Our target is a class I SAM-dependent methyltransferase from a Verrucomicrobiota bacterium.

Here is the target sequence: MERAEYATMFRVEETHWWYGALHRLIFQALDAELPDWRKKNVLDVGCGTGAILKQLGNPEKNVGIDLAPEAILFCRQRGLNNVRQGDIHALPFADASFDAVICSSVLYHEWVTDVEGAVREMHRVLRPGGVLLINVPAFPFLHSAHDEAVMTARRFRKRGIRQLLEKQNFRIRRLTYWTTFLFPLAIAARTFGGSKMGRDFETDHASFTQRAFTQIMALELRLLQSISLPFGVALLAVARRQSTM

And here is the starting minibinder: SPTTNDLILIIVAYLLKPFFSLNGVSDEERKDFLNNPDSPRFKQFRRDLSNYIESEEDVEKLLDFMRAL

The two are predicted to dock like this:
Amino acid sequence: MERAEYATMFRVEETHWWYGALHRLIFQALDAELPDWRKKNVLDVGCGTGAILKQLGNPEKNVGIDLAPEAILFCRQRGLNNVRQGDIHALPFADASFDAVICSSVLYHEWVTDVEGAVREMHRVLRPGGVLLINVPAFPFLHSAHDEAVMTARRFRKRGIRQLLEKQNFRIRRLTYWTTFLFPLAIAARTFGGSKMGRDFETDHASFTQRAFTQIMALELRLLQSISLPFGVALLAVARRQSTM
Amino acid sequence: SPTTNDLILIIVAYLLKPFFSLNGVSDEERKDFLNNPDSPRFKQFRRDLSNYIESEEDVEKLLDFMRAL
Repeated sequence: MERAEYATMFRVEETHWWYGALHRLIFQALDAELPDWRKKNVLDVGCGTGAILKQLGNPEKNVGIDLAPEAILFCRQRGLNNVRQGDIHALPFADASFDAVICSSVLYHEWVTDVEGAVREMHRVLRPGGVLLINVPAFPFLHSAHDEAVMTARRFRKRGIRQLLEKQNFRIRRLTYWTTFLFPLAIAARTFGGSKMGRDFETDHASFTQRAFTQIMALELRLLQSISLPFGVALLAVARRQSTM
Repeated sequence: SPTTNDLILIIVAYLLKPFFSLNGVSDEERKDFLNNPDSPRFKQFRRDLSNYIESEEDVEKLLDFMRAL
């Protein structure tokens, strides 16, 4: 993520309907898989401007890590001191240090030069039976043209994520696309550019439309507790560390 | 009989339909678009569907549902 994008993310991450849905989805999955997570050790890998890390709270147990010094700076502007600069390919933590790892919107970045190695590091720092939550974009949305080109070259799909995680000794708990029912607006924004509905889909303006998108996502997230969805703007994977022996 | 996946595709087709009218595309023009495989805009729309819907069968079902609406 480029420097200017961190500043934009800092401004919108807590107010935009899509980021609200993302954070709700992550914490629903965390509640389901690790219901006592508030008493556990959670790592936020690629914590960005720190919205998820802020919601985790408990700075004595939880830590965020990001490669970008700009991310660390914006985390401190949120009042977060439980952040470190670091590289997902060589996490500066001991083996089996965390009960859960969150890796949201990280693995698609061009800075992740070895996706298998990154997953192996997240496996290493998790305790046996620990939970990995991965979110990756499946469709360019809220991304620069540069990031869209990177995402097009490094396309994440359900089968590919399954193979990656199982090869690295994770057991899949959930693997689903999401933002399925608002996916038509994502296609429309790409196909017809500049439409009012497409602009409302992409903006952070408080509006009736943004409240409606929030409610549609709340319904979709309830359905996701019972079903998997076959396509969408993003892909969620929830997996547990298996023994490496 | 319809699967959960088919129901999701039908819902998505219904949600796409009003987007065409909001962009000034009549129902007749929409159906002509969906049935014109050689047009550059259809080729781009088809590519977007195929890029982001893993199953080619699902892409074809979605297009068929859209044509029927």

Every structure and binding outcome you'll meet is a computed prediction, and none comes from an experiment.

Let's begin with N5D, in the binder's first helix, where N5 rests against the target's P230. The predicted effect is neutral. Aspartate keeps that contact, so the added charge seems to matter little. The starting binder remains the parent sequence, the best so far, on which we build and against which we compare.

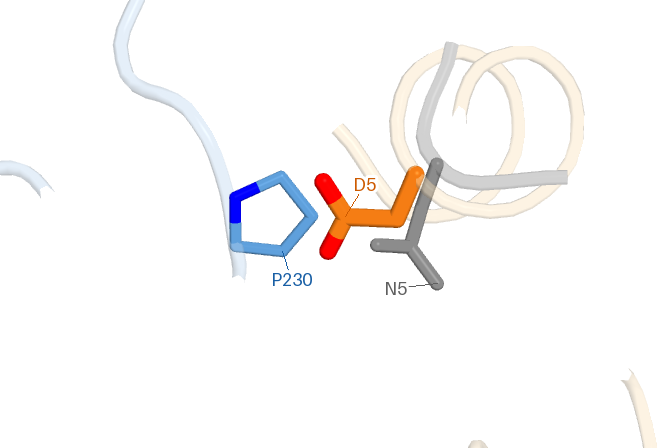
Here is N5D beside the target's P230, with the old side chain gray, the new one orange and the target blue. Throughout, dashed lines are the polar contacts of just the one model drawn; the text counts only contacts that most of the models share.

The next design pairs N5D with N51E in helix 3, where N51 makes backbone hydrogen bonds with the target's R155 and R157. The modelled interaction is essentially unchanged. D5 still meets P230, E51 keeps only the R157 bond, and the binder's N23 gains a hydrogen bond to the target's S195. Neither replacement is kept.

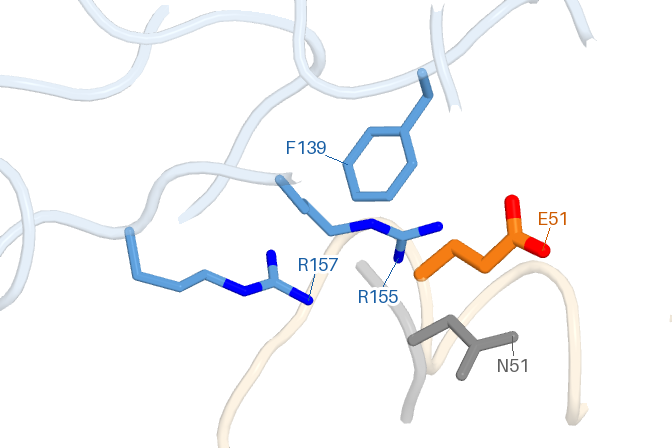
N51E is shown with the target's F139, R155 and R157.

Now take Y52W with E54W. The binder's Y52 lies against the target's A138, F139, P140 and F183. E54, in the following loop, contacts R157 and Y177, and hydrogen-bonds to Y177 and the K158 backbone. Together these replacements are computed to be strongly unfavorable. W52 leaves the A138 to P140 loop for a patch around F183, P184 and F231, while W54 loses the hydrogen bonds. Either change could be responsible.

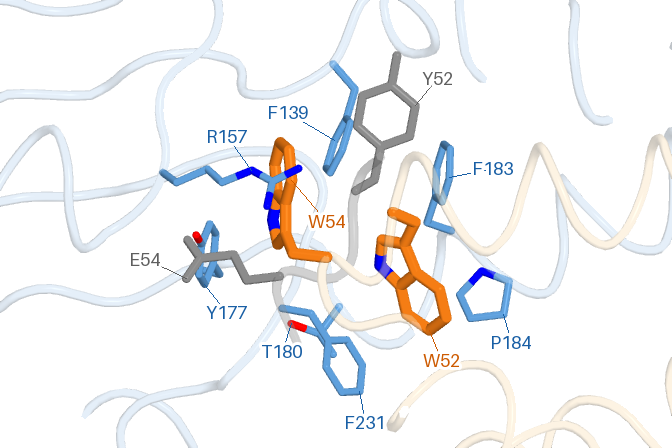
Y52W and E54W appear among target residues including F139, R157, Y177 and F183.

Back in helix 1, we combine V12F and F19M. V12 touches the target's P184 and F231, and F19 touches L185, A188 and M197. The modelled interaction gets much weaker. F12 adds F183, M19 reaches only P184 and L185, and the binder's I8, N51 and E54 all lose contacts. Extra bulk at position 12 may displace the helix, though we can't separate that from losing the ring at 19.

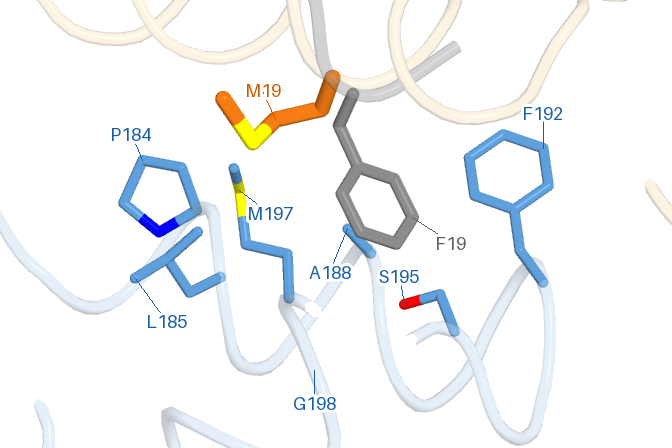
This view shows F19M near the target's P184, L185, A188 and M197.

Consider the loop replacements I53F and E54Y. I53 sits against the target's F183 and F231, and E54 hydrogen-bonds to Y177 and K158. The predicted effect is strongly negative. No reliable bound arrangement emerges, so crowding by the rings and loss of the glutamate's bonds are only possible explanations.

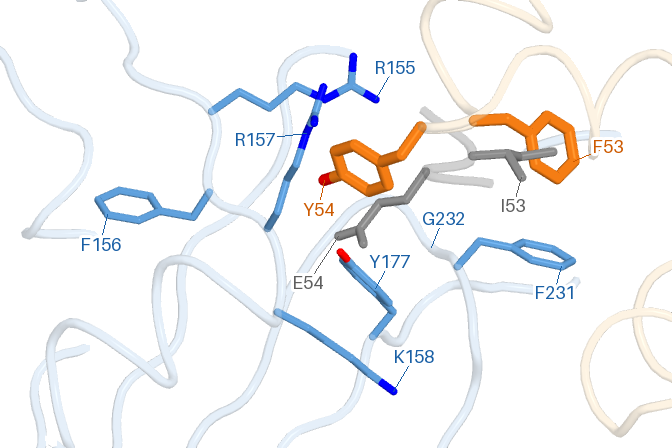
I53F and E54Y are drawn with the target's R157, K158, Y177 and F231.

What about T4I, at a helix 1 position with no steady target contact? The computed interaction stays about level. Isoleucine just grazes the target's I227, probably burying too little surface to matter.

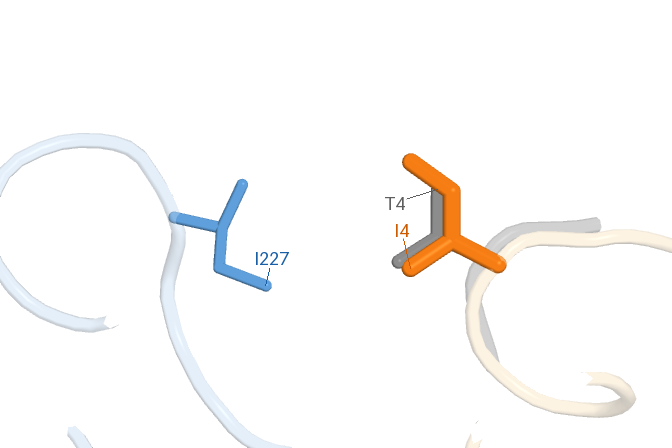
T4I is pictured beside the target's I227.

L49I alters a helix 3 residue that also lacks a steady partner on the target. This is predicted to leave the complex about as stable as before. I49 now meets the target's I187, and the binder's N23 hydrogen-bonds to the target's S195, so new contacts alone needn't mean a better design.

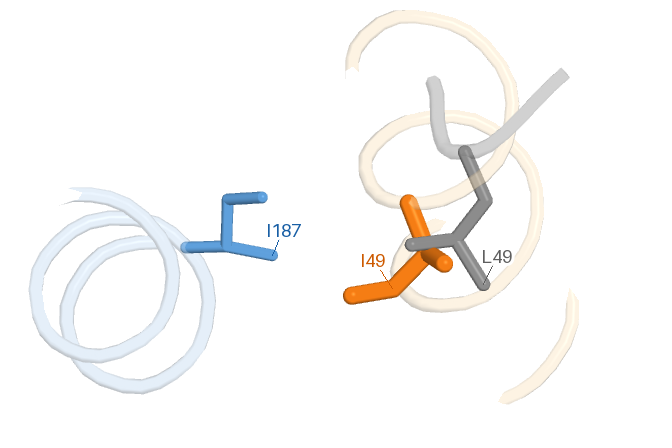
Here we see L49I and the target's I187.

With N51D, we return to the asparagine that makes backbone hydrogen bonds with the target's R155 and R157. The replacement is computed to be neutral. Aspartate forms salt bridges with both arginines and keeps the backbone bond to R157. Perhaps the cost of pulling charges from water offsets their attraction.

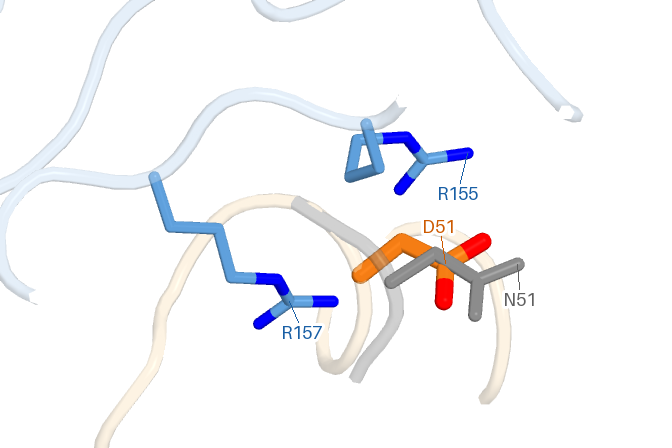
N51D appears with the target's R155 and R157.

Next comes L9W in helix 1, where leucine leans on the target's F231. It is predicted to destabilize the complex. Tryptophan reaches both P230 and F231, but the binder's N5 loses P230, and its I8 loses F181 and F231. The large ring seems to gain ground at its neighbors' expense.

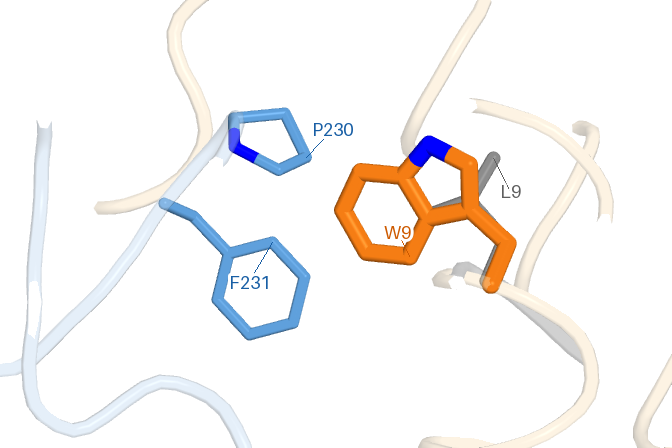
L9W is shown against the target's P230 and F231.

Further along that helix, L16F replaces a leucine that contacts the target's P184. The modelled interaction gets much stronger. F16 keeps P184 and adds I187. Nearby, the binder's F19 trades A188 and M197 for P184, its F20 gains A188, and its N23 gains A189. The ring plausibly covers this nonpolar face of the target helix more fully. This design becomes the parent sequence.

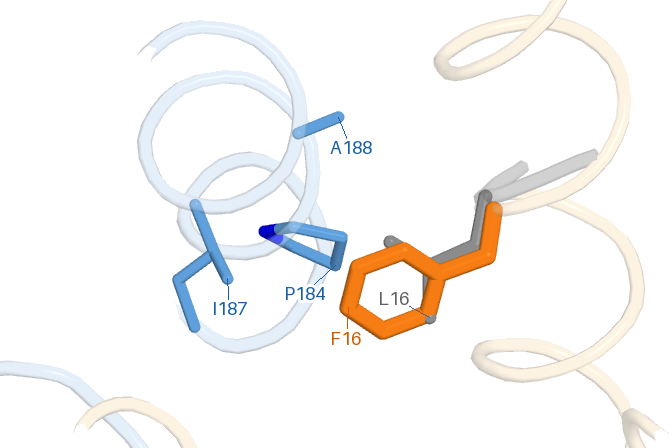
L16F is drawn with the target's P184, I187 and A188.

On that background we try L15R with E54I. L15, in helix 1, touches the target's F181, while E54 contacts R157 and hydrogen-bonds to Y177. The pair is computed to be highly unfavorable, and the binder can't be placed with confidence. A charge at a greasy contact could be to blame, as could an isoleucine side chain that cannot hydrogen-bond.

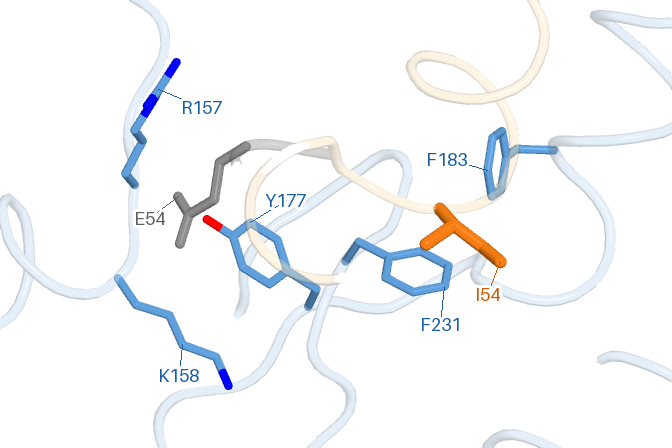
E54I is overlaid on the parent's pose, near the target's R157, K158 and Y177.

Now look at F20S with N23L, late in helix 1. F20 contacts the target's A188 and F192, and N23 contacts A189. The predicted effect is positive. S20 only brushes the old partners, but L23 settles against L185, A188, A189 and M197. The binder's F16 adds A188 and F192 and its F19 adds L182, though I8 and Y52 lose some contacts. Leucine may suit this nonpolar patch while serine makes room for F16, but neither is tested alone. Both join the parent sequence.

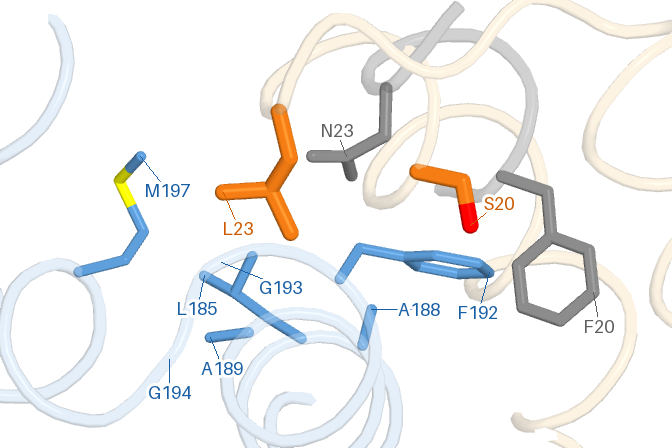
F20S and N23L appear with the target's L185, A188, A189, F192 and M197.

In I8L, we change a helix 1 residue that nestles against the target's F181, L229 and P230. This is predicted to destabilize the complex severely. There is no trustworthy pose, so contacts can't explain the result. Since the two side chains are the same size, their branching may be what matters.

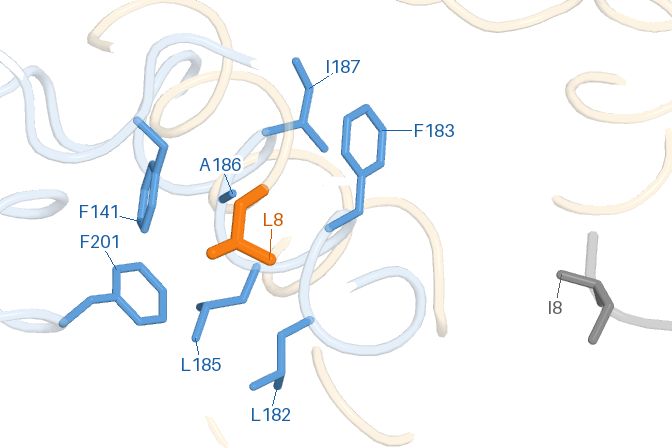
I8L is laid onto the parent's pose, with target residues including L182, F183 and L185.

F16L puts leucine back where the binder's ring now touches the target's P184, I187, A188 and F192. The modelled interaction gets far weaker. Leucine makes only glancing contact with A188, which supports the idea that this patch needs the ring's reach. We keep F16.

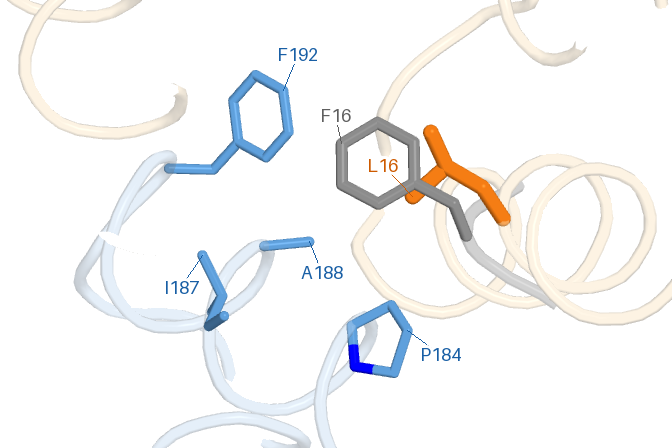
F16L is pictured with the target's P184, I187, A188 and F192.

Over in helix 4, D58Y changes an aspartate that just skims the target's P230. The predicted effect is large and negative. With no dependable bound structure, the cause is unclear, although tyrosine may be too bulky here.

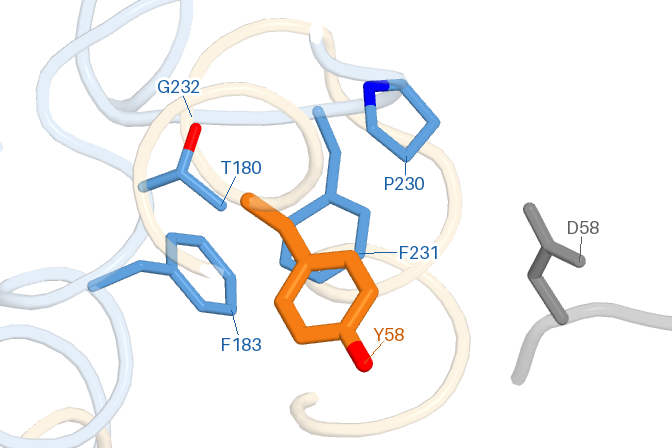
D58Y is superimposed on the parent's pose, near the target's F183, P230 and F231.

In helix 3, we combine L49M and Y52F. In the parent sequence, L49 now contacts the target's F183 and I187, and Y52 contacts F139 and P140. This design is computed to be very unfavorable, and its placement is uncertain. Methionine's flexibility or the missing tyrosine hydroxyl might contribute, but we can't tell which.

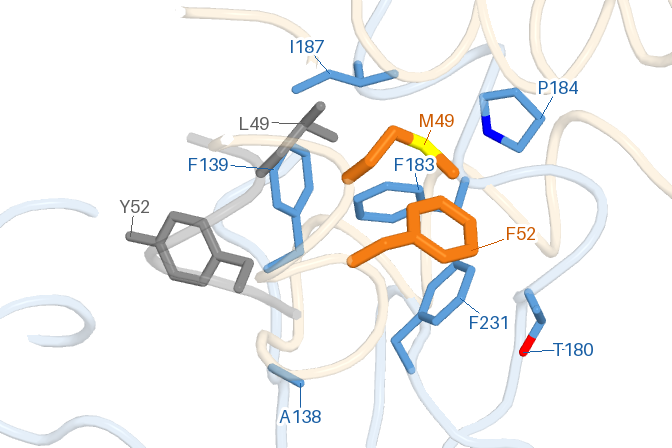
L49M and Y52F are set on the parent's pose, with the target's F139, F183 and I187.

The best design overall carries L16F, F20S and N23L, has a confidently modelled interface, and is predicted to bind much more strongly than the start.

Its sequence is: SPTTNDLILIIVAYLFKPFSSLLGVSDEERKDFLNNPDSPRFKQFRRDLSNYIESEEDVEKLLDFMRAL

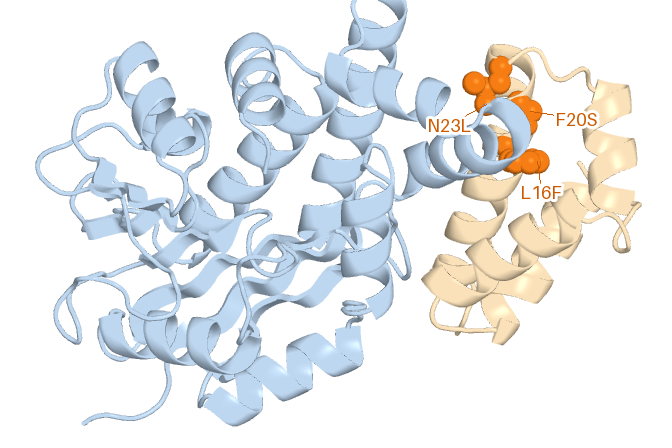
The whole final complex shows the target in pale blue, the binder in pale orange and the replaced side chains as orange spheres.

So what does this target want? The predictions favor a nonpolar face on the binder's first helix. I8, L9, I11, V12 and L15 cover the target's F181, P184 and L229 to F231, while F16, F19 and L23 follow the target helix toward F192 and M197. Phenylalanine at 16 has the clearest support, having been tested alone in both directions. Leucine at 23 and a small serine at 20 are favored as a pair.

Helix 3 and its following loop supply mixed chemistry. The binder's F45, L49 and I53 offer hydrophobic side chains around the target's F183 and I187, and its Y52 lays a ring on F139 and P140. Its acidic D48 pairs with the target's R190, and its E54 hydrogen-bonds to Y177 and the K158 backbone. Binder positions 4, 5 and 51 tolerate the replacements tried, without predicted gain.

The predictions argue against leucine at 8 or 16, tryptophan at 9 and tyrosine at 58. They also disfavor every design that alters V12, L15, F19, Y52, I53 or E54, although those replacements always come in pairs. What they favor is hydrophobic side chains of the right shape along the target helix, with the polar contacts left in place.